# Swapping side chains on a minibinder for thioredoxin

The target was thioredoxin from Lactobacillaceae.

Target sequence: MKGGVHMAVLEVTDQNFADETGTGLTVTNFHATWCGSCQMMTPIISKLAEEMNGTVKFANMDMDQNPYVARYYGIKSLPTMLVRRDGKVVKIIVGVRSVSRLRAEIKQLE

Starting binder: SEEERVAEQALFGLARGIPAAEVERRLREHPAALDRAQEHVDHVRRQGIRDRGLQEAARRLARILRRLRR

A model of the two together, with the target as the first chain:
């Protein structure tokens, strides 16, 4: 149920990654429960998802529960944000980013 | 694009255990996706990805693509 005032950022899986992130400019934030710094990205991703709603789609992906996409793209450290345009990788952002820094990096790719 | 989506689903679906016949049917219905699917096979092979599921999926997808391109 995604309507109303604030949109939750979709948690994608190996099953639906292609469907949910294969069109347009998308940012997939890879995380895992053992990754303490990944929690810092959760509110940052949520904030940008609201700011860029309609132009950039954000998703979260647990790499332990969903190994195939992460392994296919060589995700080795967390957090990592995989940026794709129409299904093709345009940038891989490794490590925590502030909201302002991540916003700037994504804007350069628009 | 639908082609990129279908091609990715072919590889990741095989890795997750979707039957090869179903993947082949989908690709037959979307012939524009065949080149992209081949690019995914080549990526798994050339990047040395050691995941056994992805390697087996790439092998199965390559066989499907050879059949469809005859």
């Amino acid at each position: 149920m995604k309507g109303g005032v604030h949109m939750a950022v979709l948690e994608v899986t190996d099953q639906n990654f292609a469907d949910e992130t294969g069109t347009g400019l998308t940012v997939t934030n890879f995380h895992a429960t053992w990754c303490g710094s990944c929690q810092m990205m959760t509110p940052i991703i949520s904030k940008l998802a609201e700011e860029m709603n309609g132009t950039v789609k954000f998703a979260n992906m647990d790499m332990d529960q969903n190994p195939y996409v992460a392994r296919y793209y060589g995700i080795k450290s967390l957090p990592t944000m995989l940026v794709r345009r129409d299904g093709k990788v345009v940038k891989i952002i490794v490590g925590v980013r502030s909201v302002s820094r991540l916003r700037a990096e994504i804007k350069q790719l628009e | 694009s639908e082609e990129e989506r279908v091609a990715e689903q072919a590889l990741f679906g095989l890795a997750r255990g979707i039957p090869a016949a179903e993947v082949e049917r989908r690709l037959r219905e979307h012939p524009a996706a065949l080149d992209r699917a081949q690019e995914h096979v080549d990526h798994v092979r050339r990047q040395g990805i050691r995941d056994r599921g992805l390697q087996e999926a790439a092998r199965r997808l390559a066989r499907i693509l050879r059949r469809l391109r005859r």

Every structure and binding effect described here was computed, not measured.

## 1. G53L

The bottom line on G53L was poorer predicted binding than the parent, meaning the best design so far. G53, in the binder's fourth helix, had only grazed target Y68, and with leucine there the complex could not be modelled reliably. The site may have had little room for a side chain. Glycine stayed.

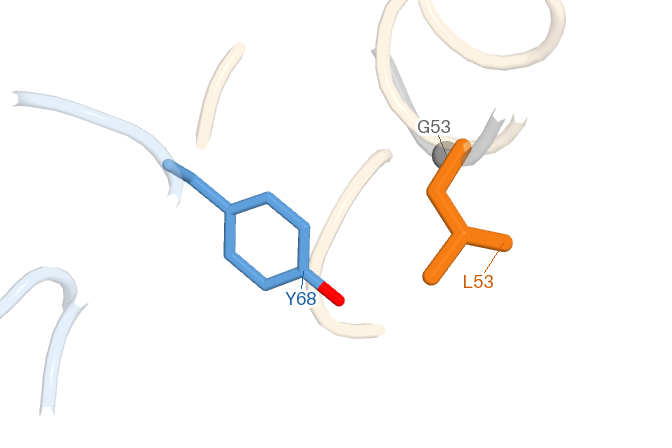
G53L beside target Y68, with the old side chain in gray, the new one in orange and target residues in blue. Dashes in these pictures mark polar contacts in a single prediction; only those that persist from model to model count as bonds in the text.

## 2. Q9E/R16A

The takeaway for Q9E/R16A was that predicted binding held about steady. In helix 1, Q9 had hydrogen-bonded to target D19, whereas glutamate only brushed target A18. R16 had lain against target D14, Q15 and Y68, and alanine kept just Q15. Either those lost contacts were worth little or the swaps offset each other. The parent was kept.

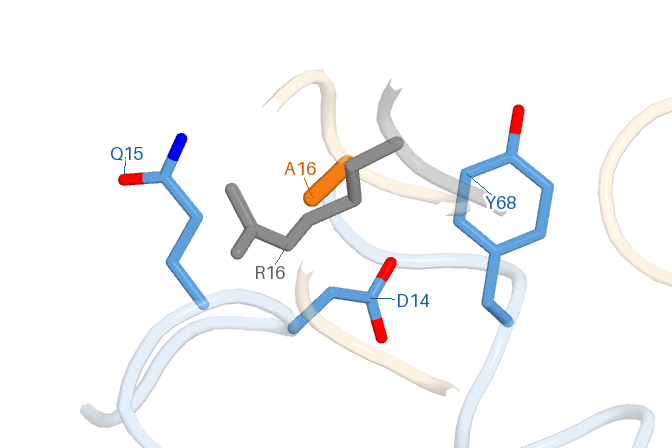
R16A with target D14, Q15 and Y68.

## 3. D51S

In the calculations, D51S strengthened binding. D51, in the loop before helix 4, had rested against target Y68 and R71 and formed a salt bridge with the latter. Serine scarcely reached either, but binder I49 picked up packing against R71. An exposed salt bridge often repays little of the cost of shedding water, and the smaller residue may have let the loop settle better. This became the parent.

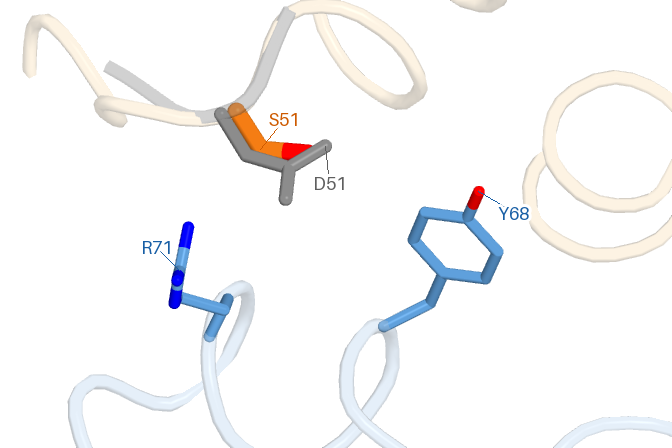
D51S with target Y68 and R71.

## 4. Q9W

Q9W was expected to strengthen the complex greatly. Tryptophan gave up the helix 1 hydrogen bond to target D19 and only skimmed target Q15, A18 and D19, hardly enough to explain the gain.

The neighbours changed too. Binder R5 gained a hydrogen bond to target T23, while binder R16 let go of target Q15 and gained a salt bridge to target D14 and a hydrogen bond to the target's Q65 backbone. Backbone hydrogen bonds from binder S1 to target G22 and from binder A15 to target Y68 disappeared. The ring may have worked indirectly, by reseating the helix. Q9W was carried forward alongside D51S.

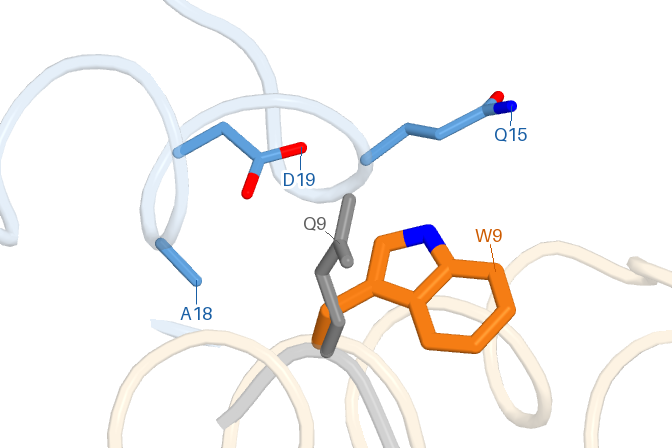
Q9W with target Q15, A18 and D19.

## 5. L11P/I18F

The L11P/I18F variant lost a great deal of predicted affinity. L11 had leaned on target Y72, and proline made no consistent contact. In the following loop, phenylalanine held target Q15 more loosely than I18 had. Proline lacks the amide hydrogen a helix needs, so distortion of helix 1 was my first suspect, though neither swap was tested alone. Both were dropped.

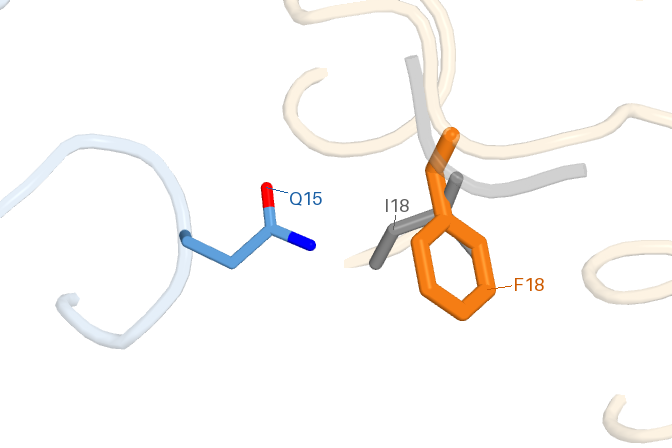
I18F beside target Q15.

## 6. E8S/H43Y

For E8S/H43Y, the upshot was much poorer predicted binding. E8, in helix 1, had lain against target F17 and A18, hydrogen-bonded to target Y73 and formed a salt bridge with target R84. Serine retained only A18. In helix 3, tyrosine preserved both the packing of H43 against target Y72 and its hydrogen bond to that residue's backbone. This pointed toward position 8 without isolating it, and the parent stood.

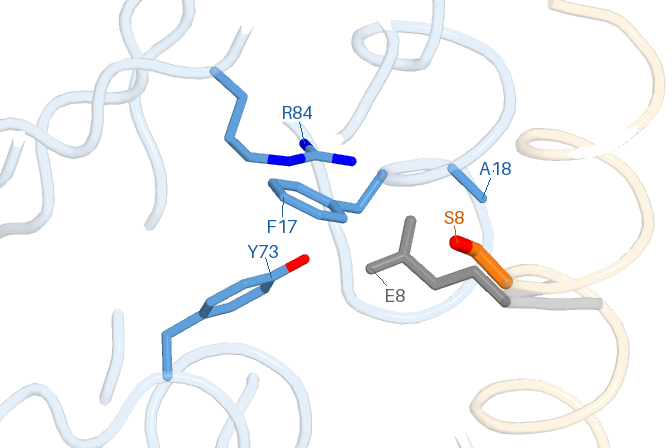
E8S with target F17, A18, Y73 and R84.

## 7. A15L

The message from A15L was that computed binding deteriorated sharply. Binder A15 had sat directly against target Y68, and the leucine variant found no dependable binding orientation. A methyl group lets a helix approach an aromatic ring closely, and leucine probably held the surfaces apart. Alanine was retained.

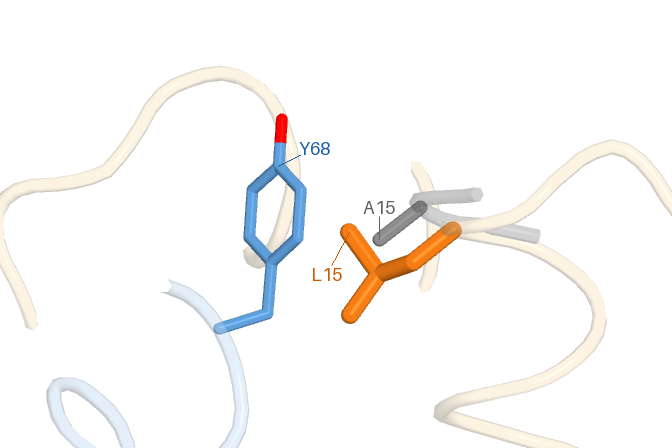
A15L beside target Y68.

## 8. H43S

H43S was predicted to leave binding essentially unchanged. Serine still touched target Y72 from helix 3 but lost the histidine's hydrogen bond to its backbone, so that bond appeared dispensable. With nothing gained, the parent kept H43.

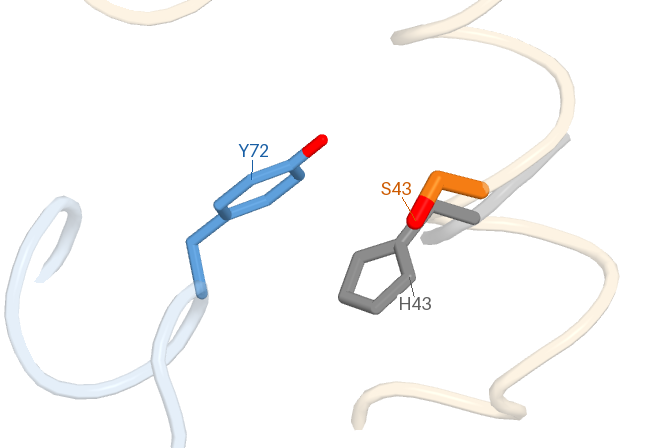
H43S beside target Y72.

## 9. R16H/R50Q

R16H/R50Q was expected to weaken the complex severely. Histidine touched target Q15 but lost the arginine's packing against target D14 and Y68, its salt bridge to D14 and its bond to the target's Q65 backbone. In the loop, R50 had made a backbone hydrogen bond to target R71, which Q50 hardly contacted. Either swap could have been responsible, and neither was kept.

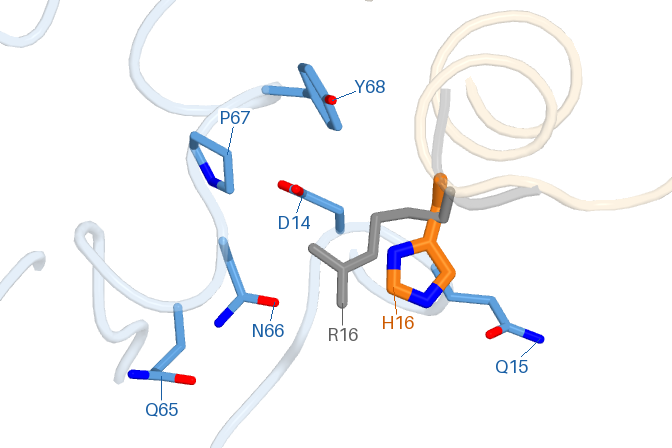
R16H with target D14, Q15 and Q65 through Y68.

## 10. R5E/L54W

The R5E/L54W variant had far lower predicted affinity and no trustworthy modelled complex. R5, early in helix 1, had lain along target D19 and G22 and hydrogen-bonded to target T23. L54, in helix 4, had nestled among target Y68, R71 and Y72. Charge repulsion at the first site and crowding at the second were both plausible, but could not be separated here. The parent stayed.

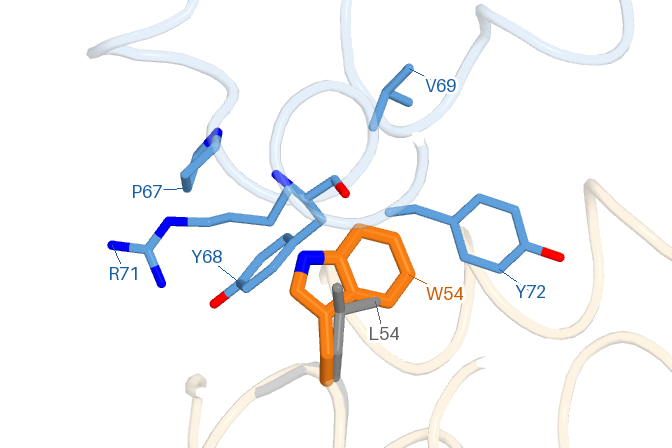
L54W, superposed on the parent's pose, with target P67, Y68, V69, R71 and Y72.

## 11. E8M/H40L

The verdict on E8M/H40L was much weaker modelled binding. Methionine touched target F17 and Y73 but could make neither the glutamate's hydrogen bond to Y73 nor its salt bridge to target R84. In helix 3, H40 had both hydrogen-bonded to and rested against target Y72, which leucine only grazed. Binder R16 also lost its polar contacts. Hydrophobic side chains seemed poor substitutes at one or both sites, and the pair was discarded.

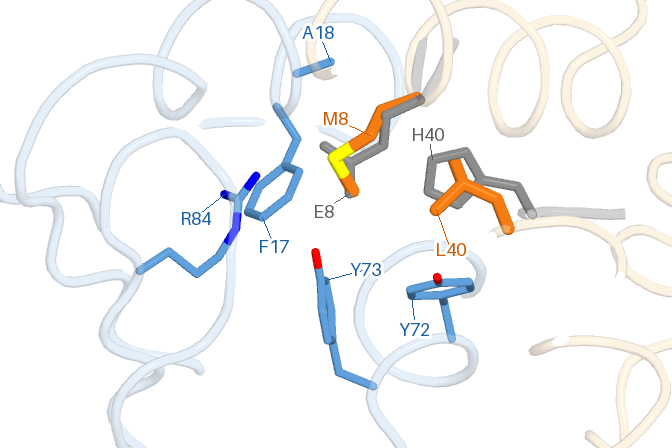
E8M/H40L with target F17, A18, Y72, Y73 and R84.

## 12. R16E

The lesson of R16E was a steep fall in predicted binding. Glutamate lay against target D14, Q15 and Y68, but the salt bridge to D14 became a close approach of two negative charges, and the bond to the target's Q65 backbone vanished. Since alanine had been tolerated in candidate 2, albeit in a different background, repulsion seemed likelier than a strict need for arginine. The swap was rejected.

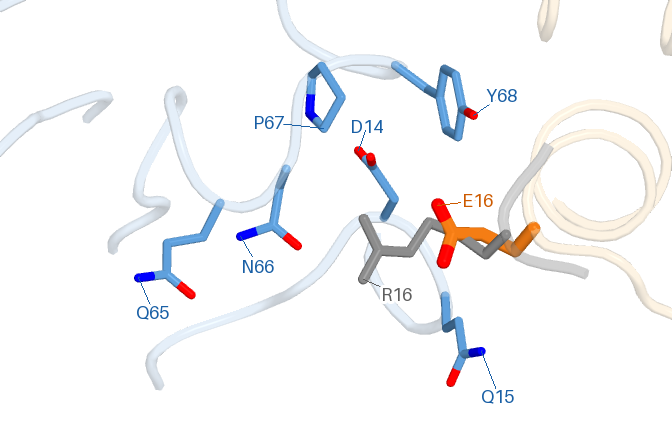
R16E with target D14, Q15 and Q65 through Y68.

## 13. R5E

On its own, R5E was computed to weaken binding greatly. Glutamate kept the arginine's contacts with target D19 and G22, still hydrogen-bonded to target T23 and even added target A18. However, it set a negative charge beside D19, which probably outweighed the good fit. This swap was thus damaging even without L54W, and R5 stayed.

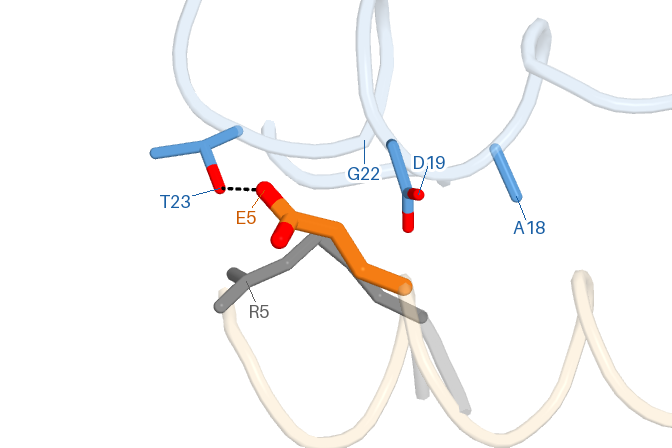
R5E with target A18, D19, G22 and T23.

## 14. L54M

L54M was expected to loosen the complex considerably. Leucine had touched target Y68, R71 and Y72 together, while methionine reached only Y68. The two are similar in size and both hydrophobic, so the branched shape of leucine apparently mattered in filling this corner. The parent was unchanged.

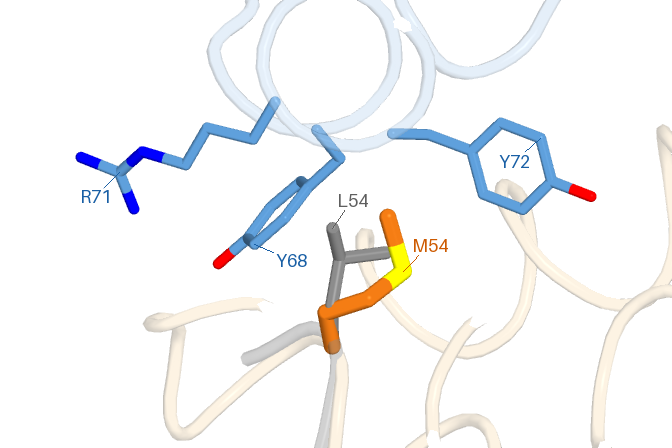
L54M with target Y68, R71 and Y72.

## 15. R16A/I18V

The R16A/I18V variant gained predicted affinity. Alanine traded the arginine's contacts with target D14, Q65 and Y68 for simple packing against target Q15, and valine preserved the loop's contact with Q15. Binder H43 lost its hydrogen bond to the target's Y72 backbone.

The contacts did not explain the gain. Alanine favors helices and spares the cost of ordering a long side chain, but neither swap could be credited alone. Both entered the new parent.

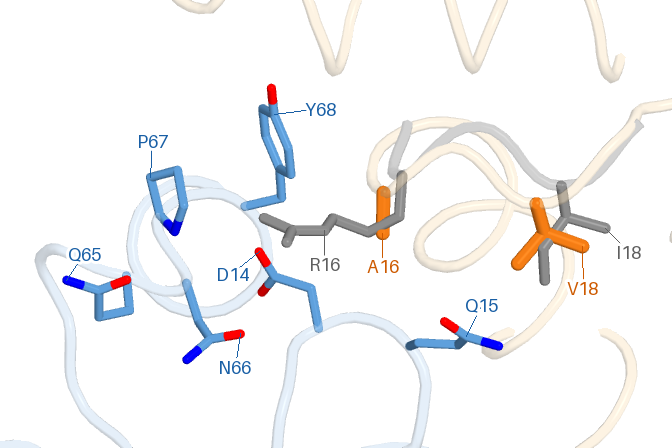
R16A/I18V with target D14, Q15 and Q65 through Y68.

## 16. L11V

L11V came down to about the same predicted binding. The shorter valine lost steady contact with target Y72 at no evident cost. Proline had lost the same contact in candidate 5, so that failure more likely reflected helix damage or the accompanying I18F. The parent kept leucine.

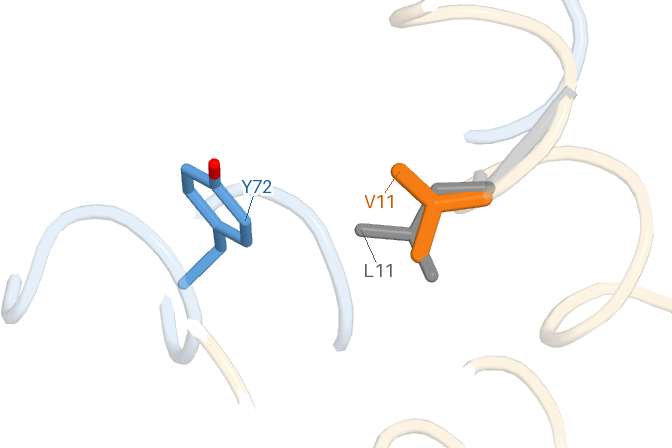
L11V beside target Y72.

## 17. R5E

The takeaway for R5E in the new parent was that computed binding fell drastically. Arginine had still contacted target D19, G22 and T23, whereas the glutamate variant could not be placed on the target with any certainty. This again fitted repulsion from D19, and arginine remained.

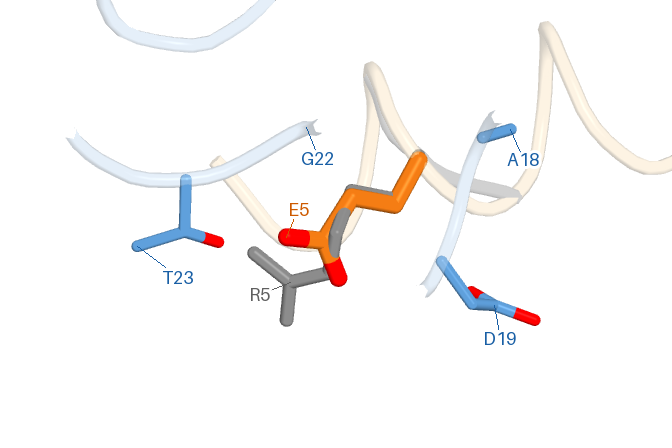
R5E, superposed on the parent's pose, with target A18, D19, G22 and T23.

## 18. E8I/A15V

In the models, E8I/A15V weakened binding greatly. Isoleucine kept only target A18, losing target F17, Y73 and R84, while valine still met target Y68. Binder F12 lost target Y73 and binder V18 lost target Q15, and new contacts near the binder's N-terminus did not compensate. Both replacements are β-branched and less suited to a helix, which may have compounded the loss of the glutamate's polar bonds. Neither was adopted.

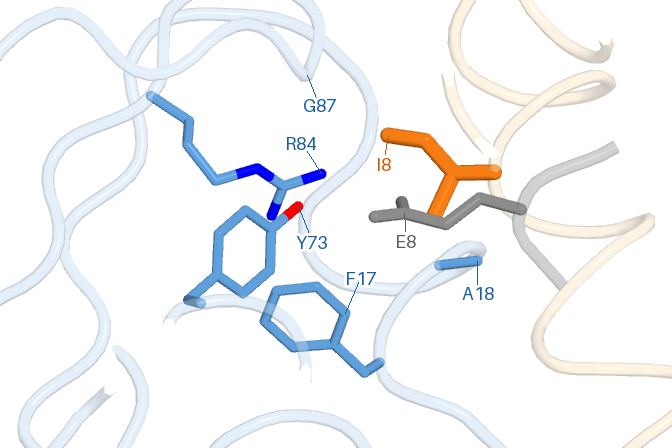
E8I with target F17, A18, Y73, R84 and G87.

## 19. E8D

E8D was expected to leave the complex far weaker. Aspartate kept the salt bridge to target R84 and the contact with target A18, but, one methylene shorter, lost target F17 and the hydrogen bond to target Y73. Binder F12 also slipped off Y73. Charge alone was evidently insufficient. Every replacement of E8 had lost the Y73 bond, suggesting that reach and hydrogen bonding mattered together. The parent stood.

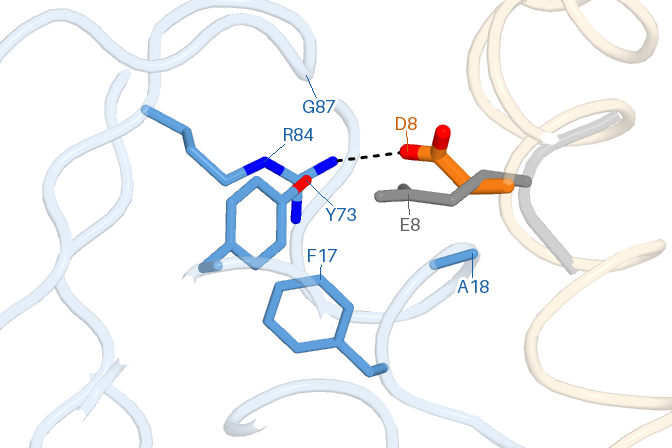
E8D with target F17, A18, Y73, R84 and G87.

## What this target wants from a binder

The best design was candidate 15, carrying Q9W/R16A/I18V/D51S. It had a confidently modelled interface and far better predicted binding than the start.

Final binder: SEEERVAEWALFGLAAGVPAAEVERRLREHPAALDRAQEHVDHVRRQGIRSRGLQEAARRLARILRRLRR

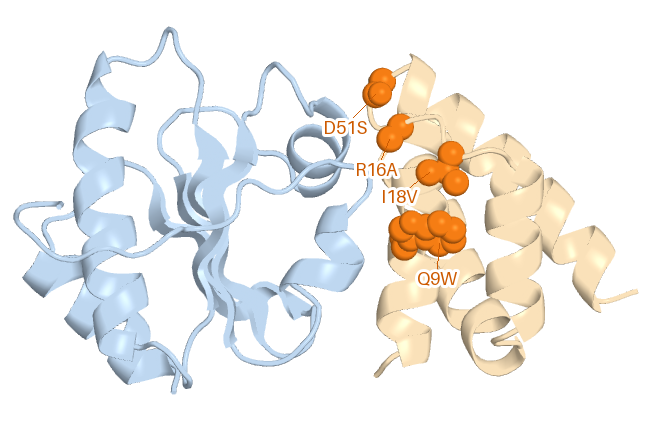
The final complex, with the target in pale blue, the binder in pale orange and side chains that differ from the start as orange spheres.

The predictions favored close packing around the target's tyrosines. Binder F12, never swapped, touched target F17, Y68, V69, Y72 and Y73. Binder H40, V44, I49 and L54 gathered around target Y72, while the R50 backbone held target R71. The models preferred leucine at binder position 54 and small residues near target Y68, namely alanine at 15 and glycine at 53.

Among polar contacts, they favored glutamate at binder position 8, long enough to engage both target Y73 and R84, and arginine at 5, beside target D19, which also formed a salt bridge with binder R26. At the margins, they favored tryptophan at 9, serine at 51, and alanine at 16 paired with valine at 18. Positions 11 and 43 tolerated smaller side chains.

The predictions argued against acids at binder positions 5 and 16, bulk at 15 and 53, reshaping 8 or 54, and probably proline within helix 1. They also gave no reason to preserve every salt bridge, since two of the improvements removed one.